# Fitting a nanobody to the helices and strands of a plant methyltransferase

A protein surface that mixes charged side chains, hydrocarbon and backbone groups poses a chemical problem. Covering hydrocarbon is usually favorable, but each polar group taken out of water needs a new partner. The site studied here had such a mixture, spread over helices and strands of an S-adenosyl-L-methionine-dependent methyltransferase from a monocot (Liliopsida). All structures and binding effects below were computed, and none was measured.

The target, possibly one domain of the protein: MVWSAENATQAYVRTLEAKNDSTSEPNVAEFISAMAAGNCSRLMIDVCENSAGPTTLALIAAAHQTGGRVICIVPTHDGLRASKATLGELASSVDLIVGDALTLFRSNVDVCSGMPDFVLVDCKMRWSENVFAAARQTMEDNGGKGVAVGYNAMRCHEIDRTELLPIGGGLRVTRVAEKTTRGRSKWVIKVDEYTGEEHVYRITAPRILGLGSDPI

The starting nanobody: QVQLVESGGGLVQTGGSLRLSCAASGRTFIIKSTGWFRQAPGKEREFVSSIILKYGSTFYANSVKGRFTISRDNAKNTVYLQMNSLKAEDTAVYYCAAAKNQLIGATEPDDWDYWGQGTQVTVSS

A model of the two together, with the target as the first chain:
């Protein structure tokens, strides 16, 4: 998978503008959007603790750049209704699944067909470690390449801290390796340069003025 | 707006078959999912089956799995429910529902945006 700085930059800007807040600073949503879009992700999944939120909006912005599909998994019907409210008109561009994420990944439900290549897991959710592991295993078993991202990861003391980025509530980033690649590509998201560690992301594309990139 | 019209209901004997149709009209391009619910006398409206129109992915309640088949004809804006091996327990008013979202596992009526008027299915022994 070839990194696309243009996709990353455009998704970053789109996510930032969607917040409609002049005091907004780059945060976890823009970083996630840039990672997903820069990775040219075709099937992206957000596993939510309760309902869709800023991370889901970030994937929608990324999908606008990549032409990819977004799936949002919520545990309850109340979560589904809250997600519709939060996403507003954008809800029509997302597959909304009510169900138990661990069961969905372990059963390899056809809903996730097309091999997900970017999976987010909210680490605040109960059993989040099992869900993260199951998502990663699904991507590996399908022979796919991709990225598994845990957000709100500072709350989980079981995480290998060499994989933890101190952005927002913490991001855990794990690449699903190509079978033959030892020197997996490194990329850094421009939002923050933390260390230059093996799992650090970067964004290199310039910002583009004139920002009305939404088609009519 | 979107209007949904069901047809194909009627009286059939146990073991028989019926095919229901749900024709959508109006701004049909906003519909992303279509589903079937049913309501037996004295019971709450319950989920039967649904389909995501873009992908053709189908979902079934356990009580009808293997006996009912949902399908679509996007060119006609119509969704079908083929009901085989009908039982007395299948007697109900069947409602077509549609949503502006691509829904999976959305088995509660409040998950759905548009509703038809219903068609009666009666299975006699």
């Amino acid at each position: 998978m070839v990194w696309s700085a243009e996709n990353a930059t455009q998704a970053y800007v789109r996510t930032l503008e969607a917040k409609n807040d002049s005091t907004s600073e780059p945060n976890v949503a823009e970083f996630i959007s840039a990672m997903a879009a820069g990775n040219c992700s075709r099937l992206m999944i957000d596993v939510c603790e309760n309902s869709a939120g800023p991370t889901t909006l970030a994937l929608i912005a990324a999908a606008h750049q990549t032409g990819g599909r977004v799936i949002c998994i919520v545990p309850t019907h109340d979560g589904l209704r809250a997600s519709k409210a939060t996403l507003g008109e954008l809800a029509s561009s997302v597959d909304l699944i009510v169900g138990d994420a661990l069961t969905l990944f372990r059963s390899n439900v056809d809903v996730c067909s097309g091999m997900p290549d970017f999976v987010l897991v909210d680490c605040k959710m109960r059993w989040s470690e099992n869900v993260f592991a199951a998502a990663r295993q699904t991507m590996e078993d399908n022979g796919g390449k991709g990225v598994a991202v845990g957000y709100n990861a500072m709350r989980c003391h079981e995480i290998d801290r060499t994989e933890l980025l101190p952005i927002g509530g913490g991001l855990r980033v794990t690449r699903v390796a190509e079978k033959t690649t030892r020197g997996r590509s490194k990329w850094v998201i421009k939002v923050d340069e933390y260390t230059g560690e093996e799992h650090v992301y970067r964004i290199t594309a310039p910002r583009i003025l004139g920002l009305g990139s939404d088609p009519i | 707006q979107v209007q949904l019209v069901e047809s194909g209901g009627g009286l059939v004997q146990t073991g028989g078959s019926l095919r229901l149709s749900c024709a959508a009209s109006g701004r049909t391009f906003i519909i992303k999912s279509t589903g079937w619910f049913r309501q037996a006398p004295g019971k709450e409206r319950e989920f039967v089956s649904s389909i995501i129109l873009k992908y053709g992915s189908t979902f079934y309640a356990n009580s009808v799995k293997g006996r009912f088949t949902i399908s679509r004809d996007n060119a006609k804006n119509t969704v079908y429910l083929q009901m085989n091996s009908l039982k007395a327990e299948d007697t109900a008013v069947y409602y077509c529902a549609a949503a502006k979202n691509q829904l999976i596992g959305a088995t509660e009526p409040d998950d759905w945006d548009y509703w038809g008027q219903g068609t009666q299915v009666t299975v006699s022994s």

Residues are numbered sequentially along each chain, without an antibody numbering scheme. In the starting model, the binder's CDR3 loop ran along the target strand holding D95 to V98 and reached the helix bearing H77, L80, R81 and K84. Each round altered the working design, meaning the best one up to that point.

## Round 1: I104E

Binder I104 formed backbone hydrogen bonds with target L96 and V98, and its side chain rested against target I97 and V111. With I104E, the binder was predicted to bind far more weakly than the working design.

No reliable complex emerged. Glutamate probably put a charge where nonpolar neighbors could not compensate for lost water. Isoleucine stayed.

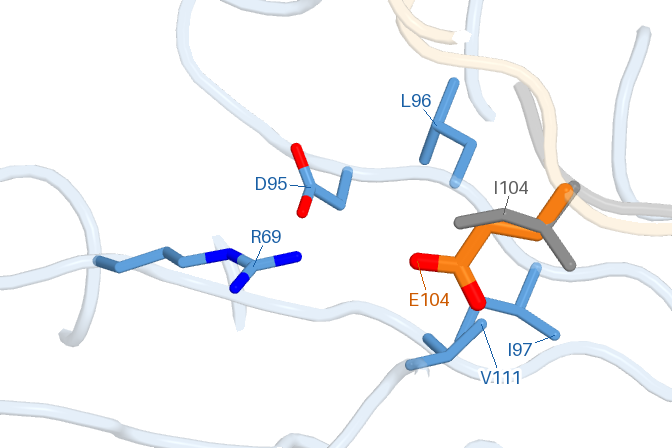
I104E near target L96, I97 and V111, with the old side chain in gray, the new one in orange and target residues in blue. Throughout, dashed lines are the polar contacts of just the one model drawn; only those that persist from model to model count as bonds in the text.

## Round 2: A106F

Binder A106 only grazed target H77 and L80. The A106F variant was expected to bind much worse.

The model could not place it with confidence. Light contact does not guarantee spare room, and the ring may have been too large beside the helix. The replacement was dropped.

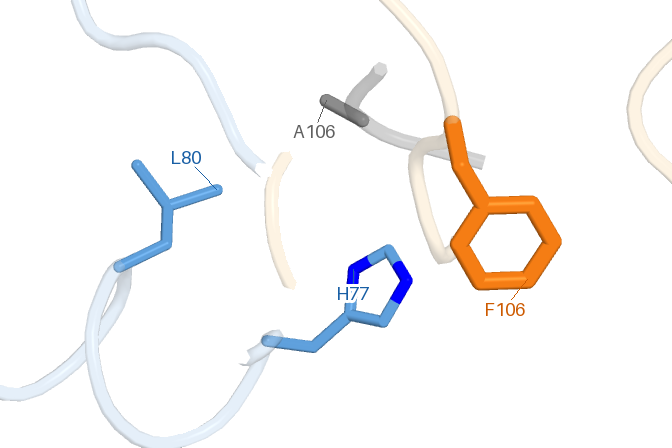
A106F beside target H77 and L80.

## Round 3: I104L and D111G

This round paired a change at the strand-binding I104 with one at binder D111. The aspartate hydrogen-bonded to target H77, lay against L80, formed a salt bridge with R81 and reached K84 through its backbone. Together, I104L and D111G lowered the predicted affinity.

The binder moved. Its L104 only brushed the target, without the backbone bonds, and G111 merely skimmed H77. Binder A106 gained contact with target V98, but binder N101 lost its hold on target A91 and L96. Leucine favors strands less than isoleucine does, and glycine has no side chain to cover L80, so either could have been responsible. Neither was kept.

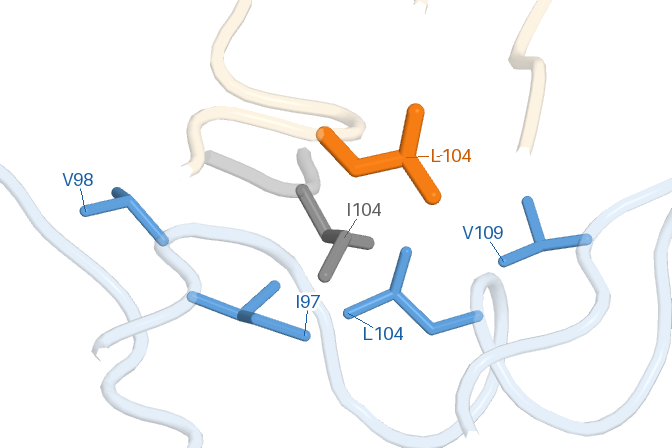
I104L near target I97, V98, L104 and V109, with the old binder laid onto the new pose.

## Round 4: T107Y

Binder T107 made light contact with target H77. T107Y came out as probably looser than the working design.

Tyrosine hydrogen-bonded to H77 and lay against it, but the binder shifted position. Accommodating the ring may have cost more than those contacts returned, and threonine was retained.

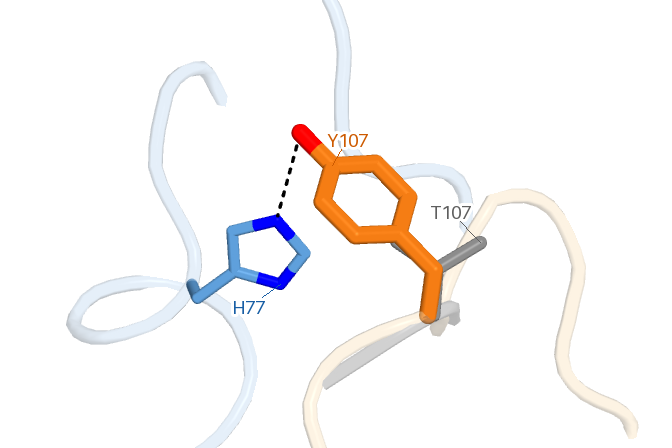
T107Y at target H77, with the old binder laid onto the new pose.

## Round 5: L103T

Binder L103 sat against target L80. With L103T, modelled binding was far weaker.

The variant had no dependable binding geometry. Shorter and more polar, threonine probably could not reproduce the hydrophobic contact between two leucines. L103 remained.

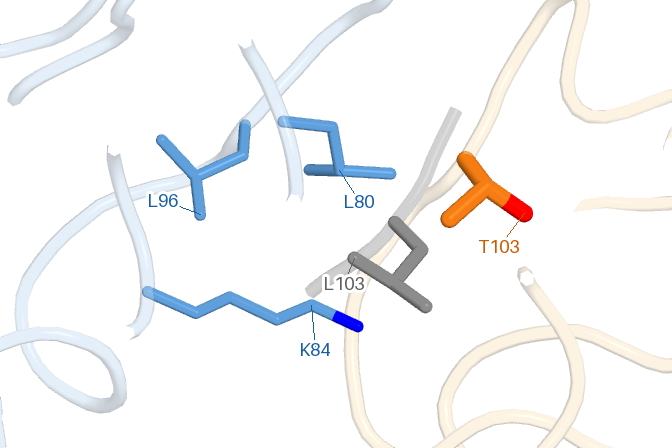
L103T among target L80, K84 and L96.

## Round 6: G105R and D113Y

Binder G105 lightly touched target H77 and V98, while binder D113 lay at the edge of target K84. The variant carrying G105R and D113Y was predicted to bind much worse.

It found no trustworthy placement. Arginine may have crowded the space between helix and strand, while tyrosine removed a negative charge near a lysine. The effects could not be separated, and both replacements were discarded.

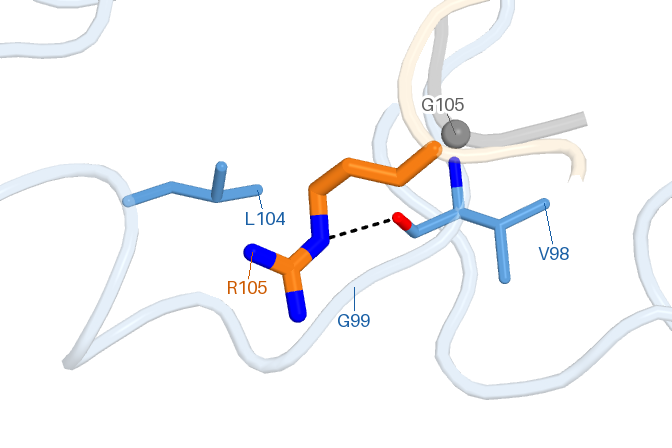
G105R near target V98, G99 and L104.

## Round 7: I52T

Binder I52, in CDR2, had no consistent contact with the target. Introducing I52T improved the computed affinity.

Threonine made no lasting contact either. Elsewhere, binder Y55 lost its hydrogen bond to target R69, and binder N101 no longer nestled against target A91. These contacts did not explain the gain, which may have arisen within the nanobody. I52T entered the working design.

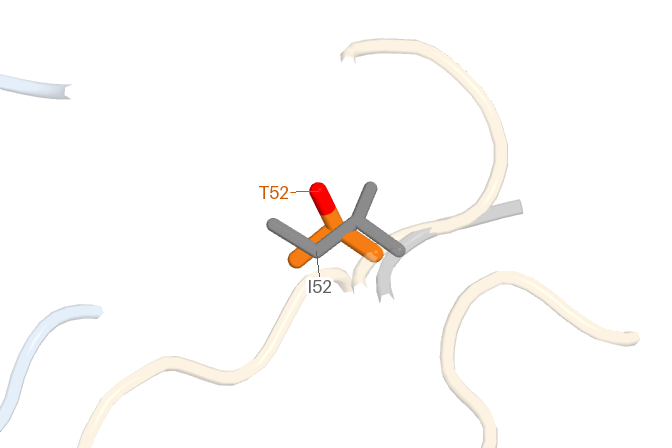
I52T, with no target residue close enough to be drawn.

## Round 8: N101D and G105L

Binder N101 hydrogen-bonded to the backbone of target A91, and G105 still grazed target H77 and V98. N101D with G105L looked far looser in the prediction.

No credible complex formed. Aspartate cannot ordinarily donate a hydrogen bond as asparagine can, and leucine may have overfilled the glycine's space. Both enlargements of G105 had now fared badly, though each came with a second replacement. The pair was set aside.

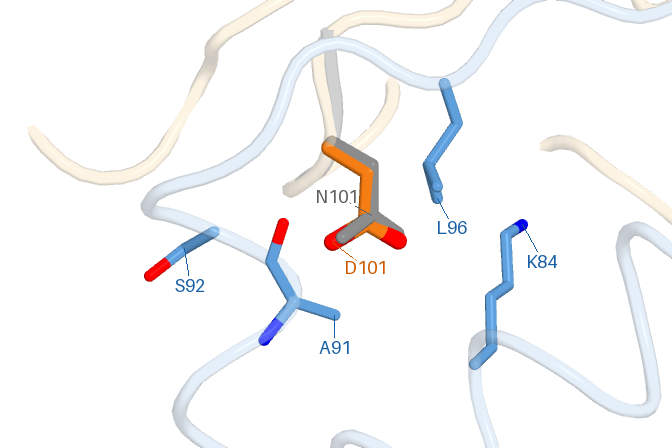
N101D near target K84, A91, S92 and L96.

## Round 9: K32I

Binder K32, in CDR1, just reached target S92. With K32I, predicted binding was much weaker.

Isoleucine had no persistent target contact. So small a contact change hardly explained the loss, although a branched, nonpolar side chain may have disturbed the binder's loops. Lysine stayed.

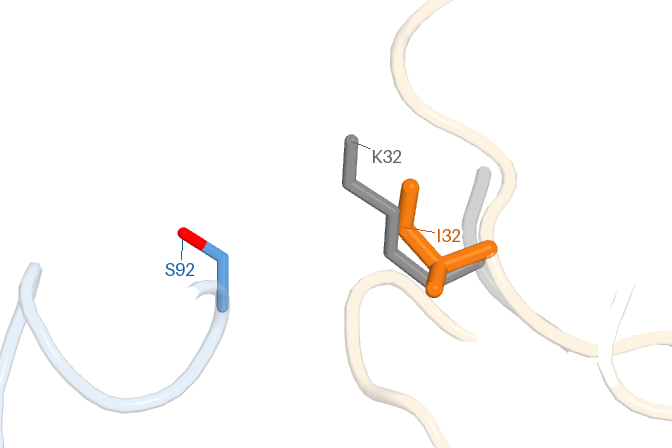
K32I near target S92.

## Round 10: Y55W and A106T

Binder Y55 lay against target R69, and A106 was close to target H77 and L80. The variant with Y55W and A106T was expected to bind far worse.

Its position on the target was uncertain. Both side chains grew, and crowding at position 106 would agree with round 2, but tryptophan could also have been at fault. Neither was adopted.

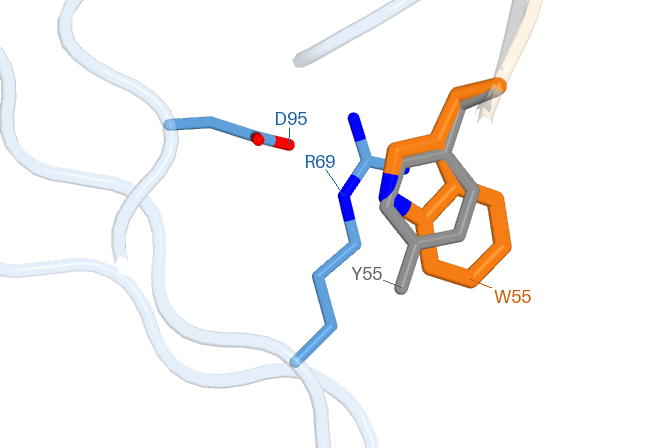
Y55W beside target R69 and D95.

## Round 11: K32Q

K32Q replaced the same binder lysine that skimmed target S92. The computed affinity was essentially conserved.

Glutamine rested on S92 and hydrogen-bonded to its backbone. Binder D110 gained contact with target R81, and binder D113 formed a salt bridge with target K84, all without a net benefit. Read with round 9, this suggested that position 32 suited a long polar side chain but did not need a charge. The working design kept lysine.

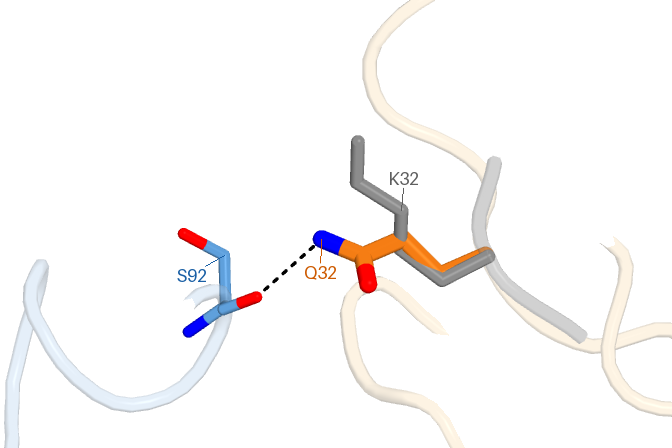
K32Q at target S92.

## Round 12: D111V

Binder D111 engaged target H77, L80, R81 and K84, including the salt bridge with R81. D111V came out as probably tighter than the working design.

Valine gave up the salt bridge and the H77 hydrogen bond, but lay against L80 and R81 and kept the backbone bond to K84. Binder N101 gained a hydrogen bond to K84. Binder T107 traded its side-chain bond to H77 for a backbone one, and the backbone of binder E108 also bonded to H77.

Beside a leucine, a small hydrophobic group was probably cheaper to bury than a carboxylate, especially with E108 already pairing with R81. D111V was carried forward.

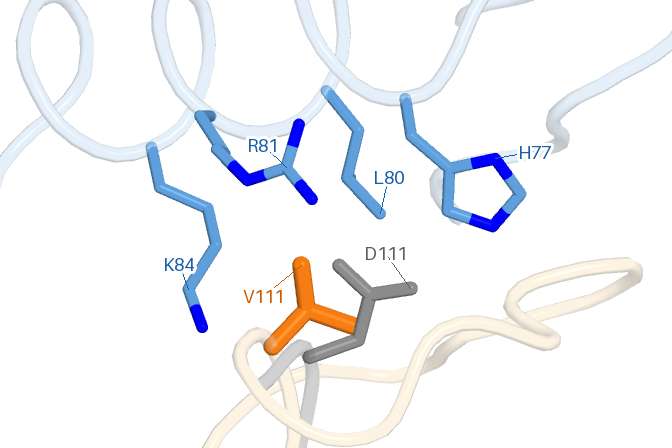
D111V among target H77, L80, R81 and K84.

## Round 13: N101P

Binder N101 now touched and hydrogen-bonded to target K84. With N101P, the binder was predicted to bind about as strongly as before.

Proline lost the hydrogen bond but fitted against target K84, A91 and L96. Nonpolar contact apparently compensated, suggesting that the amide was dispensable in this design. Asparagine was left in place.

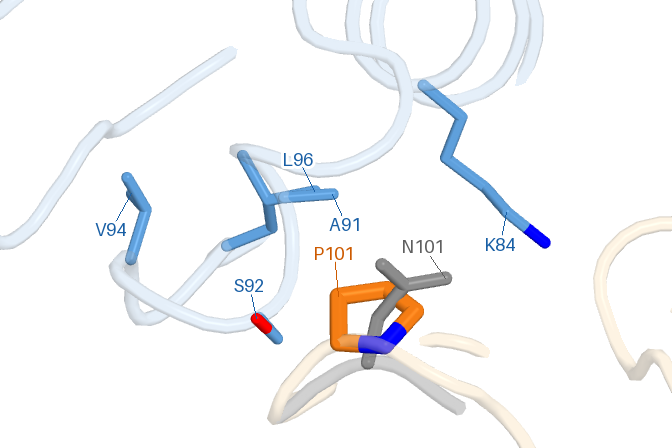
N101P among target K84, A91, S92, V94 and L96.

## Round 14: Q102G and I104V

Binder Q102 touched and hydrogen-bonded to target D95, while its backbone paired with target L96. Binder I104 paired with target L96 and V98 and covered I97. The variant with Q102G and I104V was modelled to bind better.

The D95 contacts disappeared, and binder V111 lost contact with target R81. The backbone pairing survived at both positions, and valine still covered I97. Glycine may have let the loop settle more comfortably against the strand, but this round alone could not divide the credit. Both replacements joined the working design.

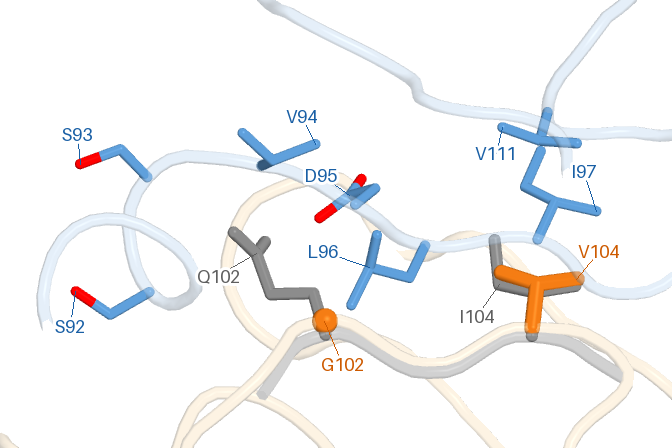
Q102G and I104V along target V94, D95, L96 and I97.

## Round 15: V104I

V104I restored the original residue where binder V104 paired with target L96 and V98 and touched I97. The predicted affinity was about the same.

Isoleucine made the same contacts. Both residues are nonpolar and branch at the beta carbon, which suits an extended backbone. Their equivalence pointed to Q102G as the likely source of the previous gain. Valine was retained.

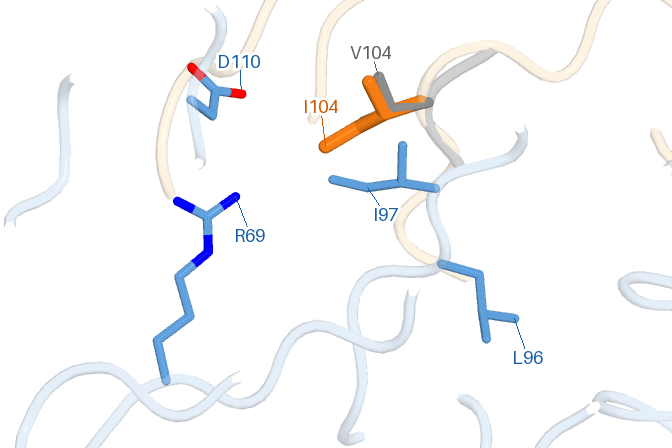
V104I near target R69, L96, I97 and D110.

## Round 16: Y55F and T107P

Binder Y55 rested on target R69, and the backbone of binder T107 hydrogen-bonded to target H77. Y55F with T107P was probably far looser, according to the model.

Phenylalanine still lay against R69, but proline had no stable target contact. Binder E108 lost its backbone bond to H77 and its salt bridge with R81, and binder V104 lost its pairing with target V98. New contacts from binder D110 to H77, and from binder V111 to H77 and K84, did not make up for this.

Proline restricts the backbone and lacks an amide hydrogen, making it the likelier cause, though it was not tested alone. Both replacements were dropped.

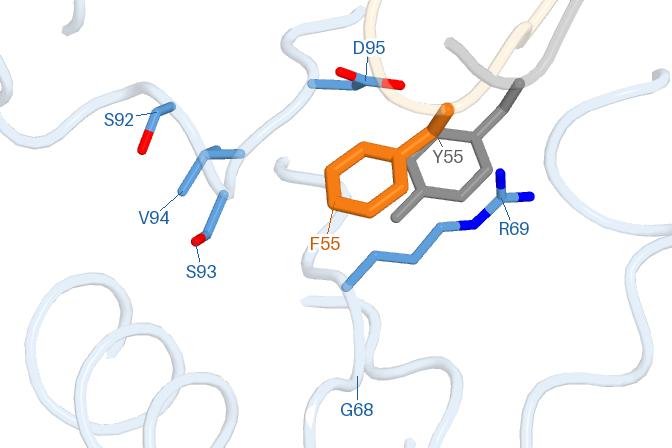
Y55F near target R69, V94 and D95.

## Round 17: K100L

Binder K100 made only glancing contact with target S92. With K100L, binding was predicted to be about as strong as in the working design.

Leucine touched S92 just as lightly, so this side chain probably contributed little to the interface. Lysine stayed.

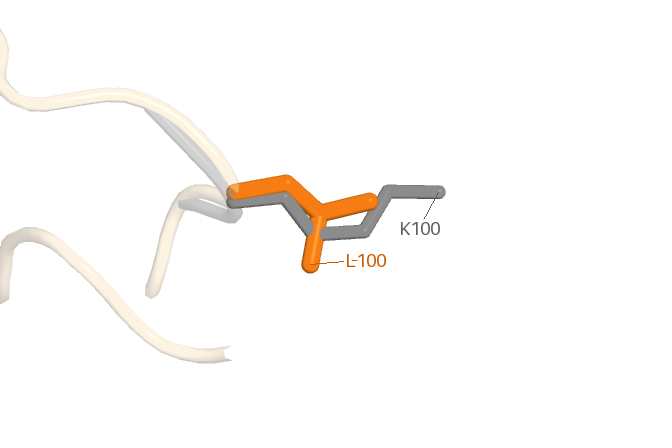
K100L, with no target residue close enough to be drawn.

## The resulting design

The best design came from round 14 and carried I52T, Q102G, I104V and D111V. Its complex was modelled with confidence, and it was predicted to bind far better than the starting nanobody.

Its sequence: QVQLVESGGGLVQTGGSLRLSCAASGRTFIIKSTGWFRQAPGKEREFVSSITLKYGSTFYANSVKGRFTISRDNAKNTVYLQMNSLKAEDTAVYYCAAAKNGLVGATEPDVWDYWGQGTQVTVSS

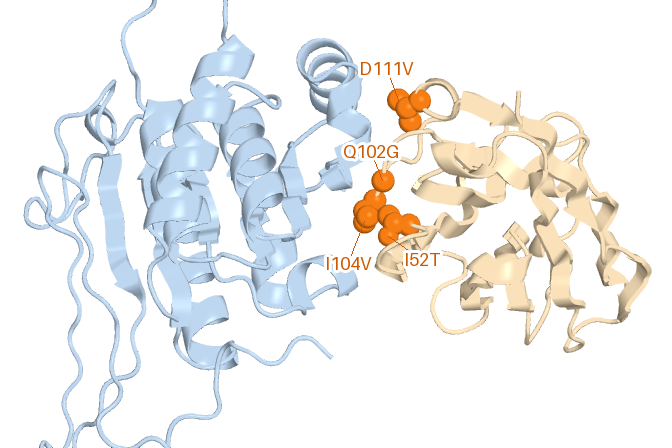
The final complex, with the target in pale blue, the binder in pale orange and side chains that differ from the start as orange spheres.

## What this target wants from a binder

The predictions favored a CDR3 whose backbone paired with target L96 and V98 through binder positions 102 and 104. Glycine suited 102, and valine or isoleucine suited 104, over target I97. Hydrophobic side chains were favored around target L80, with leucine at 103 and valine at 111.

Polar contacts completed the modelled interface. Binder E108 and D110 formed salt bridges with target R81, and the backbones of T107 and E108 bonded to target H77. Position 101 accepted asparagine or proline beside target K84. In CDR2, Y55 and S57 met target R69, while threonine was preferred at 52 despite making no steady contact.

The predictions argued against a charge at 104, a short polar residue at 103, a bulky ring at 106 or 107, and isoleucine at 32. Evidence from paired replacements also advised caution about enlarging G105 or putting proline at 107. Overall, they favored preserving the strand pairing and covering nonpolar surface with compact side chains over simply adding contacts.